A protein surface that mixes charged side chains, exposed backbone and hydrocarbon poses a difficult problem of recognition. A partner must cover the nonpolar parts while compensating every polar group that it strips of water. The target here, a death-on-curing family toxin of a type II toxin-antitoxin system from Methanoregula sp., offers such a mixture on its helices and loops.

Target sequence: MSDLSVERVVVIHNDIIEEYGGERGVRDLATIENLIYYRLDCKGTIFYKASIVLHSICTEHPFIDGNKRTAFVVADNLLKDGGYCIQTSNDEVVKFMLEVAQYTHTIASVEKWIKENAFLQTA

The binder is a nanobody of 116 residues, initially without a reliable placement on the toxin.

Starting sequence: EVQLVESGGGLVQAGGSLGLSCSASGLISDGYALGWYRQAPGKQREFVARISDEGYIKYADTVKGRFTISRDNAKNTVYLQMNSLKPEDTAVYYCSSLDFIFNRYWGQGTLVTVSS

The predicted pose of the binder on its target:
């Protein structure tokens, strides 16, 4: 399994703010550290781990701004490290991330969505 | 599919003003940043201005104070008001969008010529 680091998550957030705007910064570092060091230290597929990442960052708001985009991009990066990528329309991604941000999804339902939309990268 | 259509380019005298608009078809909800780039003859395309779906704005230093970007989300349209135009502002101006997952799209461009 690929390891995701606190530094990598913060770099992704910084890139998102540079491109899309908003206020850069970590509001709650402990949430990011708990995610990386404890919650992802588990038995499970890359899809399950991506679902934890996506759901946690999107709903717990460890960053000042850009939490929805950061959540998706970090989860997608983790999937890519595992040989998968999300392949669906931009509108479907935006719709799904808004639903997650409104607390209408569980980790299990996020994992289901990821499995339905993640595909093996080229051989 | 996102399609970007610019209008408003033309010939203007130095010190004058010109407004550009760009219609982004494909009915975009949250998640797109819209902006303007330009390319002068013999030069690389350069950033001019960007406005996010949440209203965050950035300008290139060379246009700050003279150009104003705005957006009408109901019309899915981005505008660039260019004031105090200089001959060095002569370029093809491209509308650009950046979607939620970092795909960038370009319009065909509109020529702005600033005569001295």
């Amino acid at each position: 399994m690929s390891d995701l680091s606190v530094e990598r998550v913060v770099v992704i957030h910084n890139d998102i703010i540079e491109e899309y705007g908003g206020e850069r910064g970590v509001r709650d570092l402990a949430t990011i550290e708990n995610l990386i060091y404890y919650r992802l230290d588990c038995k499970g597929t890359i899809f399950y781990k991506a679902s934890i990442v996506l759901h946690s960052i999107c709903t717990e708001h460890p960053f000042i701004d850009g939490n929805k985009r950061t959540a998706f991009v970090v989860a997608d990066n983790l999937l890519k490290d595992g040989g998968y990528c999300i392949q669906t329309s931009n509108d479907e991604v935006v719709k799904f991330m808004l639903e997650v941000a409104q607390y209408t999804h569980t980790i299990a339902s996020v994992e289901k969505w990821i499995k339905e939309n993640a595909f093996l990268q080229t051989a | 599919e996102v399609q970007l259509v610019e209008s408003g380019g033309g010939l203007v005298q130095a010190g004058g003003s010109l407004g550009l608009s760009c219609s982004a078809s494909g009915l975009i909800s949250d998640g797109y940043a819209l902006g303007w780039y330009r390319q002068a003859p013999g030069k690389q395309r350069e950033f001019v201005a960007r406005i996010s779906d949440e209203g965050y704005i950035k300008y290139a230093d060379t246009v700050k104070g003279r150009f104003t970007i705005s957006r009408d989300n109901a019309k899915n349209t981005v505008y660039l008001q260019m004031n105090s135009l200089k001959p060095e502002d002569t370029a093809v101006y491209y509308c650009s969008s950046l979607d939620f997952i970092f795909n960038r799209y370009w319009g065909q461009g509109t020529l702005v010529t600033v005569s001295s």

Both chains are numbered sequentially, without an antibody numbering scheme. Every structure and every effect on binding described here is predicted by computation, not measured. Each mutant is made from, and compared with, the best design so far, called the working design.

The first mutant changes Arg50 to Phe in the binder's CDR2 loop and Phe102 to Val in CDR3, and it ranks about level with the start. Neither molecule settles convincingly on the target, so there are no contacts to compare. Both mutations are dropped.

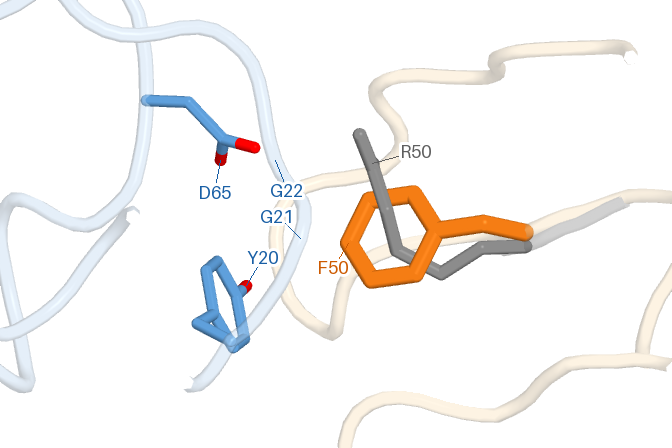
Arg50 to Phe near target Tyr20, Gly21, Gly22 and Asp65, with the old binder overlaid on the new pose, the old side chain gray, the new one orange and target residues blue. The close-ups each come from a single predicted structure, whose polar contacts are dashed; the text counts only contacts that most of the models share.

Changing Arg50 to Val alone gives higher predicted affinity. The nanobody now adopts a definite position, with Val50 against target Tyr20 and Gly21. A compact nonpolar group plausibly suits this patch better than a long cation. Phenylalanine may have been too large, although its companion mutation clouds that comparison. Val50 enters the working design.

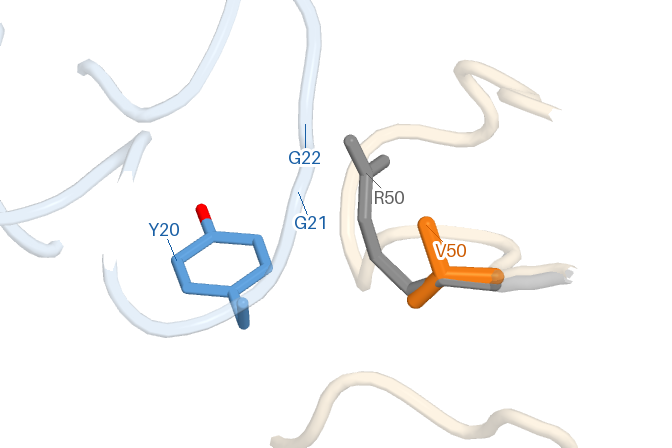
Arg50 to Val beside target Tyr20, Gly21 and Gly22, with the old binder overlaid on the new pose.

Asp53 to Tyr, in CDR2, ranks lower. The aspartate forms salt bridges with target Lys68 and Arg69, whereas the mutant cannot be placed reliably. A neutral ring probably fails to replace the attraction between a carboxylate and this basic pair, and Asp53 stays.

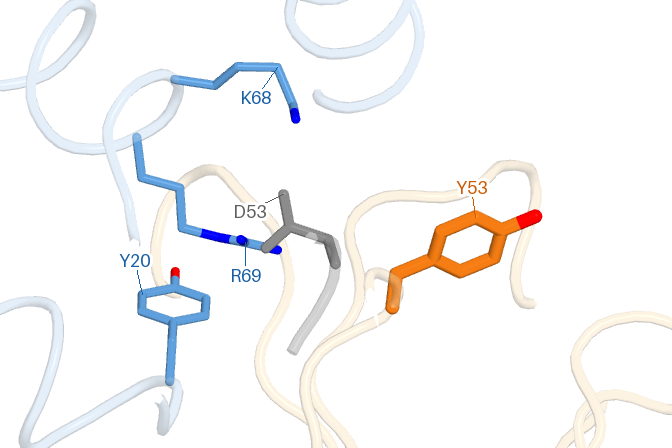
Asp53 to Tyr, with target Tyr20, Lys68 and Arg69.

Next door, Glu54 to Tyr is computed to be strongly unfavorable. Although close to the like charge of target Asp65, the glutamate hydrogen-bonds to the backbone of Gly66, Asn67 and Lys68 and pairs with the Lys68 side chain. Consecutive backbone amides often make a good cradle for an anion. Tyrosine presumably cannot use it, and the complex loses its defined arrangement.

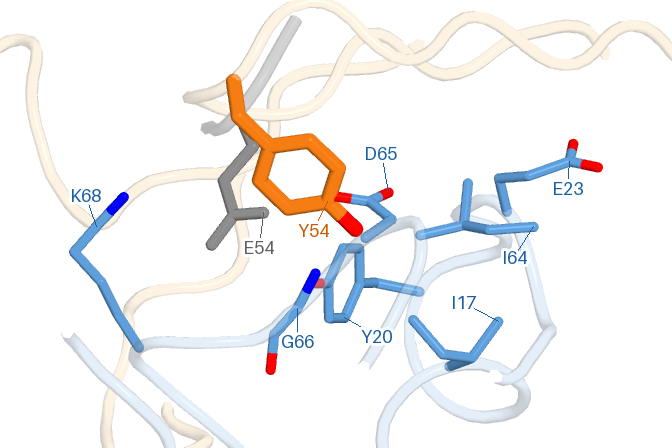
Glu54 to Tyr, overlaid on the earlier design's pose, near target Asp65, Gly66 and Lys68.

Tyr56 to Ser, also in CDR2, leaves predicted affinity essentially unchanged. Tyrosine lies against target Ile64 and Asp65 and hydrogen-bonds to Arg27 and the Ile64 backbone, while serine bonds to Asp65. Elsewhere, binder Asp53 loses its bridge to target Lys68, but binder Lys58 gains one to Glu18, and binder Ile101 meets Phe72 and Val93. Such exchanges may cancel. The working design keeps Tyr56.

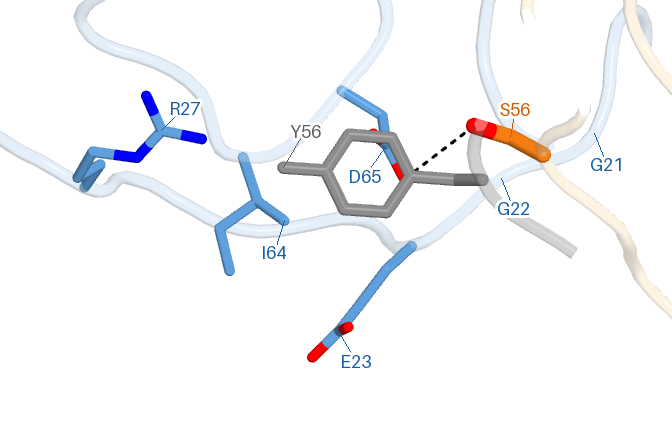
Tyr56 to Ser, with target Arg27, Ile64 and Asp65.

A mutant combining Gly31 to Trp in CDR1 with Lys58 to Tyr in CDR2 ranks far higher. Glycine offers only a backbone hydrogen bond to target Arg69, whereas tryptophan covers target Lys68, Val94, Met97 and Leu98. At position 58, lysine's contact with target Gly21 gives way to a ring that rests on Gly22, Glu23 and Asp65 and hydrogen-bonds to that aspartate. Added burial and the new polar bond could both help, but their shares cannot be separated. Both mutations are carried forward.

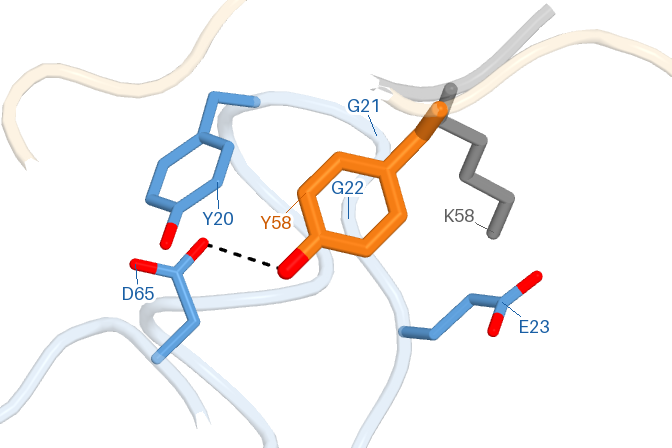
Lys58 to Tyr, with target Gly21, Gly22, Glu23 and Asp65.

Predicted affinity is much lower when Asp99, in CDR3, is changed to Thr. The aspartate touches target Asn90 and makes a backbone hydrogen bond to Arg69, and the mutant has no dependable bound geometry. Threonine could in principle supply both contacts, so they do not explain the loss. Its branching or lack of charge may disturb the loop.

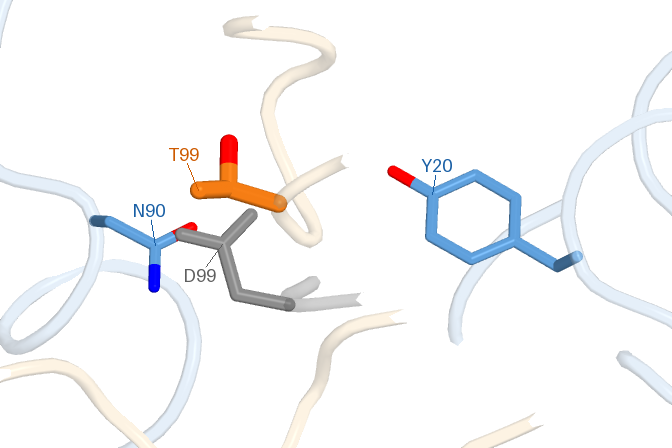
Asp99 to Thr, with target Tyr20 and Asn90.

Glu54 to Thr ranks far below the working design. The placement again becomes uncertain without the glutamate's bonds to the target backbone from Gly66 to Lys68 and its salt bridge to Lys68. Since both a large and a small hydroxyl-bearing residue fare badly, the likely requirement is a negative charge with sufficient reach.

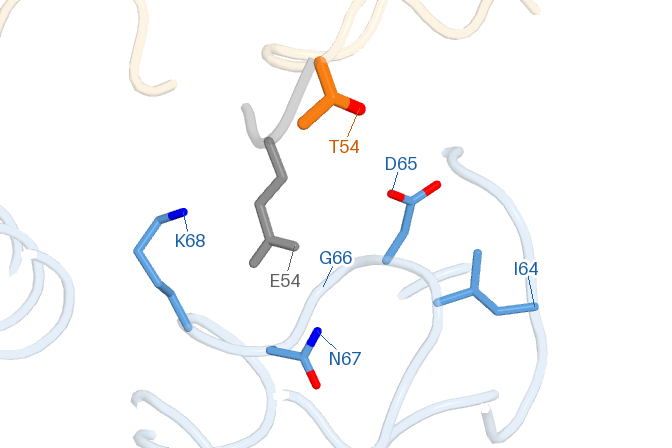
Glu54 to Thr, with target Asp65, Gly66, Asn67 and Lys68.

Two CDR3 mutations together, Leu98 to Arg and Phe100 to Leu, are computed to be highly unfavorable. The binder's Leu98 lies on target Glu19 and Tyr20, and its Phe100 sits among Lys68, Arg69, Phe72, Val93, Val94 and Met97. No trustworthy complex emerges for the mutant. Arginine may bring an unwelcome charge near target Arg69, and leucine may underfill the ring's space, but neither can be blamed alone.

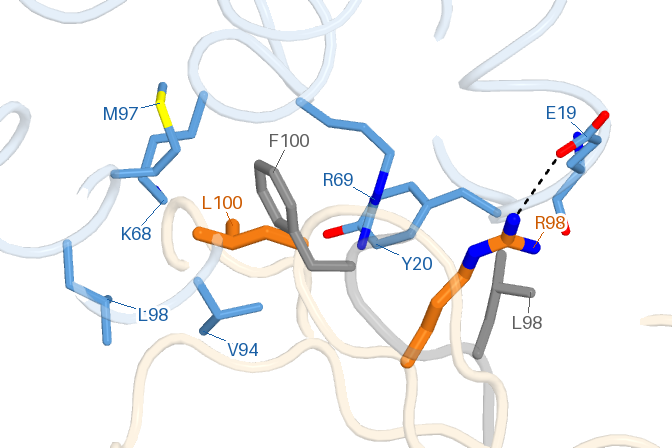
Leu98 to Arg and Phe100 to Leu, with target Glu19, Tyr20, Arg69, Val94 and Met97.

In CDR1, Ile28 to Asn together with Tyr32 to Asp raises predicted affinity. Isoleucine merely leans on target Asp91, while asparagine hydrogen-bonds to it, a more natural match for a carboxylate. Position 32 remains peripheral, grazing target Asn90 before and Arg69 afterward, though its new charge could help at a distance. Binder Trp31 loses touch with target Met97. The pair joins the working design, with the credit unresolved.

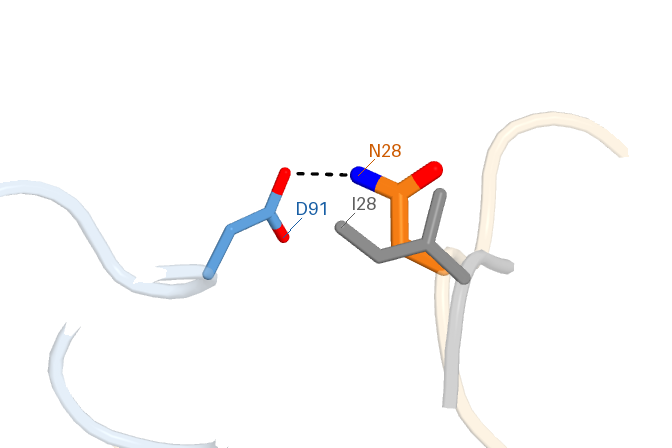
Ile28 to Asn beside target Asp91.

Ile101 to Asn, in CDR3, ranks much lower. Isoleucine contacts target Asn90 and Val93 and bonds to Asn90 through its backbone. Asparagine still hydrogen-bonds to Asn90 but gives up the packing, and more distant contacts lapse, including that of binder Val50 with target Tyr20. Nonpolar cover for Val93 appears to be worth more than an added amide.

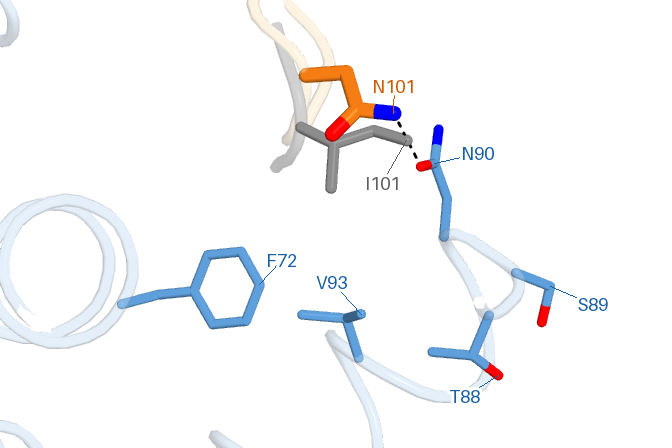
Ile101 to Asn, with target Phe72, Asn90 and Val93.

With Tyr58 to Pro and Phe102 to Tyr, predicted affinity falls steeply. Proline touches target Gly21 but loses tyrosine's contacts with Gly22 and Glu23 and its bond to Asp65. In CDR3, Phe102 lies against target Ile16, Arg69 and Val73, whereas Tyr102 meets Tyr20 and Val73. The lost bond, proline's backbone constraint or a hydroxyl in a largely nonpolar niche could each contribute.

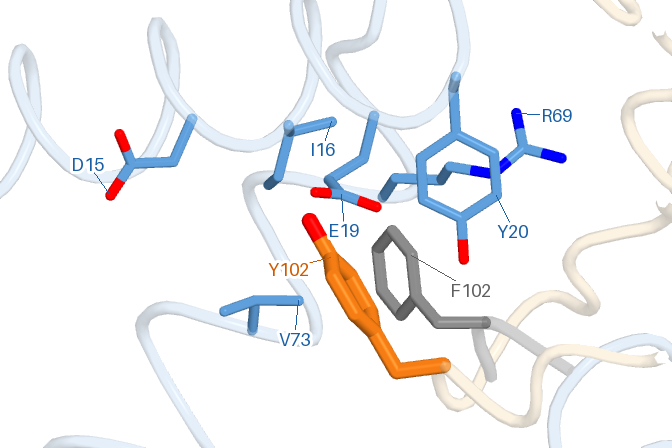
Phe102 to Tyr, with target Ile16, Tyr20, Arg69 and Val73.

Tyr56 to Arg is computed to be very unfavorable. Arginine stays against target Asp65 but loses both the packing and the backbone bond at Ile64, and binder Phe100 loses its backbone bond to target Arg69. Because serine was tolerated in an earlier working design, removal of the ring is an incomplete explanation. A long cation near target Arg27 may be the greater problem.

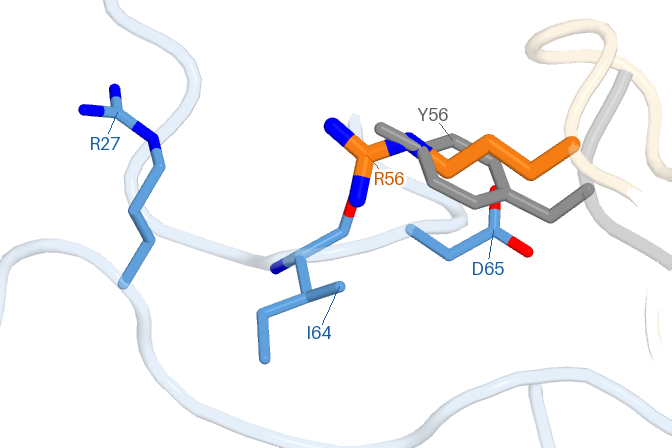
Tyr56 to Arg, with target Arg27, Ile64 and Asp65.

The mutant with Trp31 changed to Met ranks higher. Methionine preserves the contacts with target Lys68, Val94 and Leu98 and recovers the backbone hydrogen bond to Arg69 that glycine once made. Its flexible chain seems to provide nonpolar cover while letting the main chain approach, uniting the advantages of its two predecessors. Met31 is adopted.

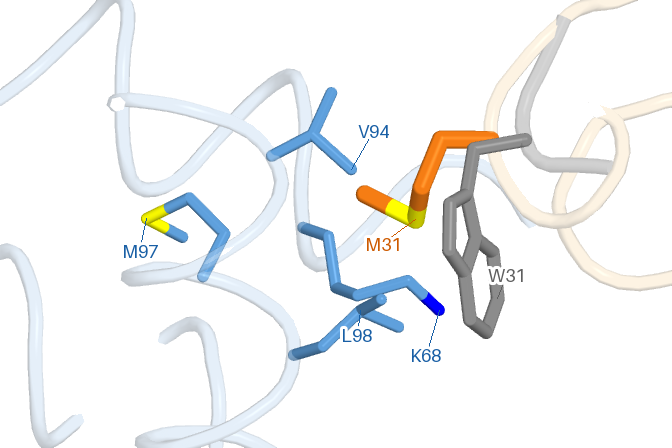
Trp31 to Met, with target Lys68, Val94, Met97 and Leu98.

Ser52 to Lys, in CDR2, sharply lowers predicted affinity. Serine touches target Tyr20 and hydrogen-bonds to Asp65. Lysine looks well accommodated locally, keeping the Tyr20 contact, bonding to the Gly21 backbone and forming a salt bridge with Asp65. Yet binder Phe47 parts from target Gly21, Val50 from Tyr20, and Glu54 loses its bond to the Gly66 backbone. The longer chain probably wins its ion pair by displacing its neighbors.

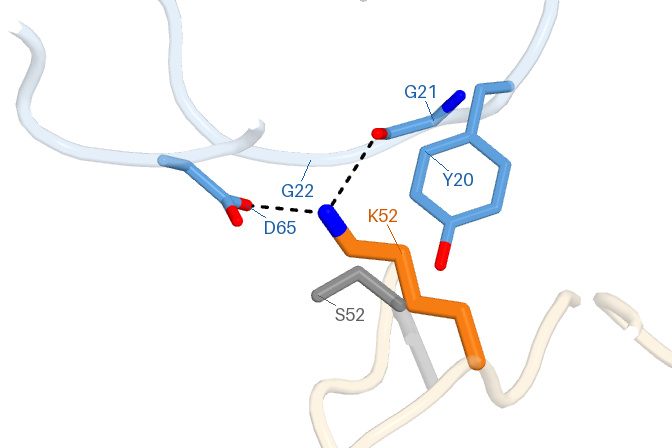
Ser52 to Lys, with target Tyr20, Gly21, Gly22 and Asp65.

Pairing Asp53 to Tyr with Tyr56 to Leu gives a mutant that ranks far lower. The salt bridge to target Arg69 disappears, and Tyr53 finds no lasting partner. Leu56 touches target Asp65 but no longer holds Ile64, while binder Ser52 loses its contacts with Tyr20 and Asp65. The result agrees with the earlier cost of Tyr53 alone, leaving leucine's share uncertain.

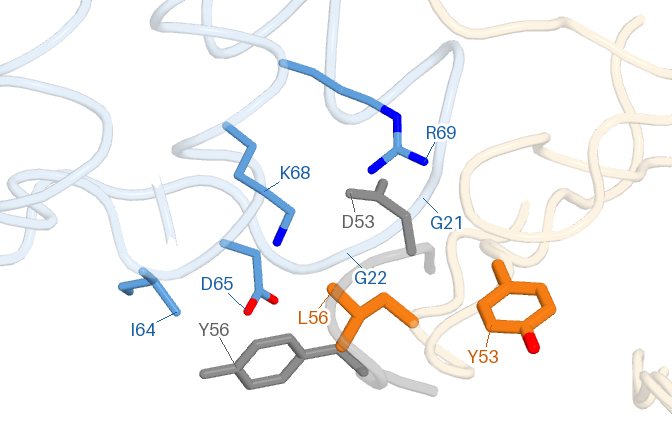
Asp53 to Tyr and Tyr56 to Leu, with target Ile64, Asp65, Lys68 and Arg69.

For Tyr58 to His, predicted affinity is much lower. The smaller ring lies on target Gly21 and Gly22 instead of Gly22 and Glu23, and it makes no hydrogen bond to Asp65. The salt bridge from binder framework Lys64 to target Glu23 is also lost. This single mutation suggests that aromatic character is insufficient here and that the reach of the phenolic hydroxyl matters.

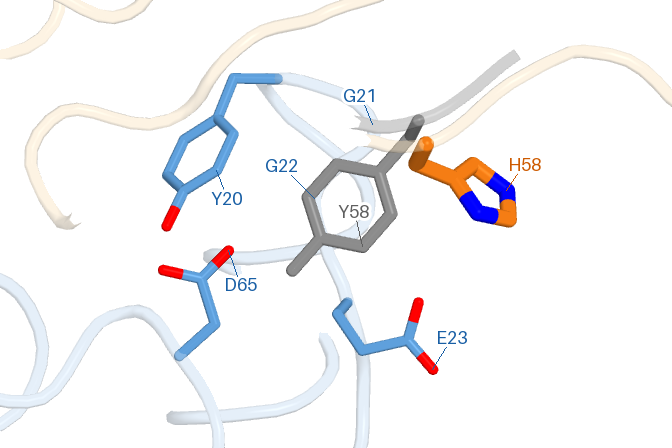
Tyr58 to His, with target Gly21, Gly22, Glu23 and Asp65.

Phe100 to Tyr is computed to be unfavorable. The ring retains most of its neighbors but loses target Phe72. Target Arg69 also loses its bonds to the backbone of binder residues 31 and 100 and its contact with Phe102. The extra hydroxyl probably shifts a closely fitted ring, and phenylalanine is retained.

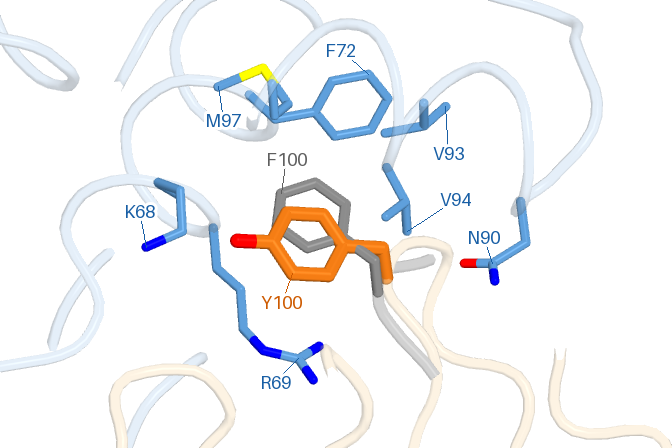
Phe100 to Tyr, with target Arg69, Phe72, Val93, Val94 and Met97.

The best design overall carries Ile28 to Asn, Gly31 to Met, Tyr32 to Asp, Arg50 to Val and Lys58 to Tyr. It ranks far above the start, and its interface is predicted with confidence.

Final sequence: EVQLVESGGGLVQAGGSLGLSCSASGLNSDMDALGWYRQAPGKQREFVAVISDEGYIYYADTVKGRFTISRDNAKNTVYLQMNSLKPEDTAVYYCSSLDFIFNRYWGQGTLVTVSS

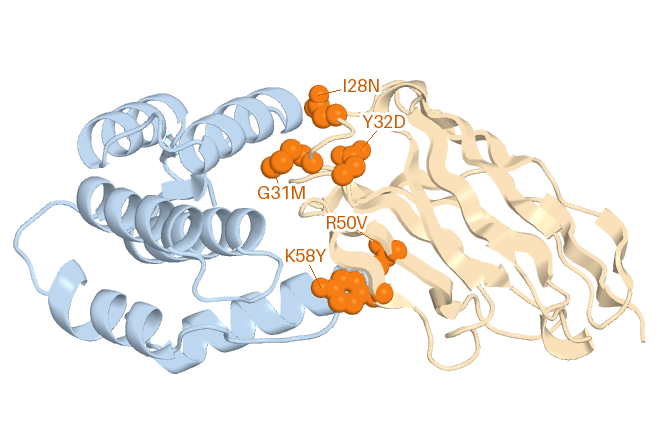
The whole final complex, with the target pale blue, the binder pale orange and the side chains that differ from the start as orange spheres.

Against this target, the predictions favor a binder that joins an acidic CDR2 to a largely hydrophobic CDR3. Binder Asp53 pairs with target Arg69, and Glu54 engages Lys68 and the backbone leading into it. Around target Tyr20 and Asp65, the preferred binder residues are a compact nonpolar Val50, a small polar Ser52 and a tyrosine at 58. On the target's helices, the predictions favor an unsubstituted phenyl ring at binder position 100, an aliphatic chain at 101 and a flexible nonpolar one at 31. They also favor keeping Asp99, for reasons that remain unclear. Support for binder Asn28, Asp32, Leu98 and Phe102 comes only from paired mutations.

The changes to avoid, by the same predictions, are replacing the acids at 53, 54 or 99 with neutral residues, placing long cations at 52 or 56, shortening the side chain at 58, and adding polarity at 100 or 101. A new salt bridge or hydrogen bond should be weighed against the neighboring contacts that it displaces.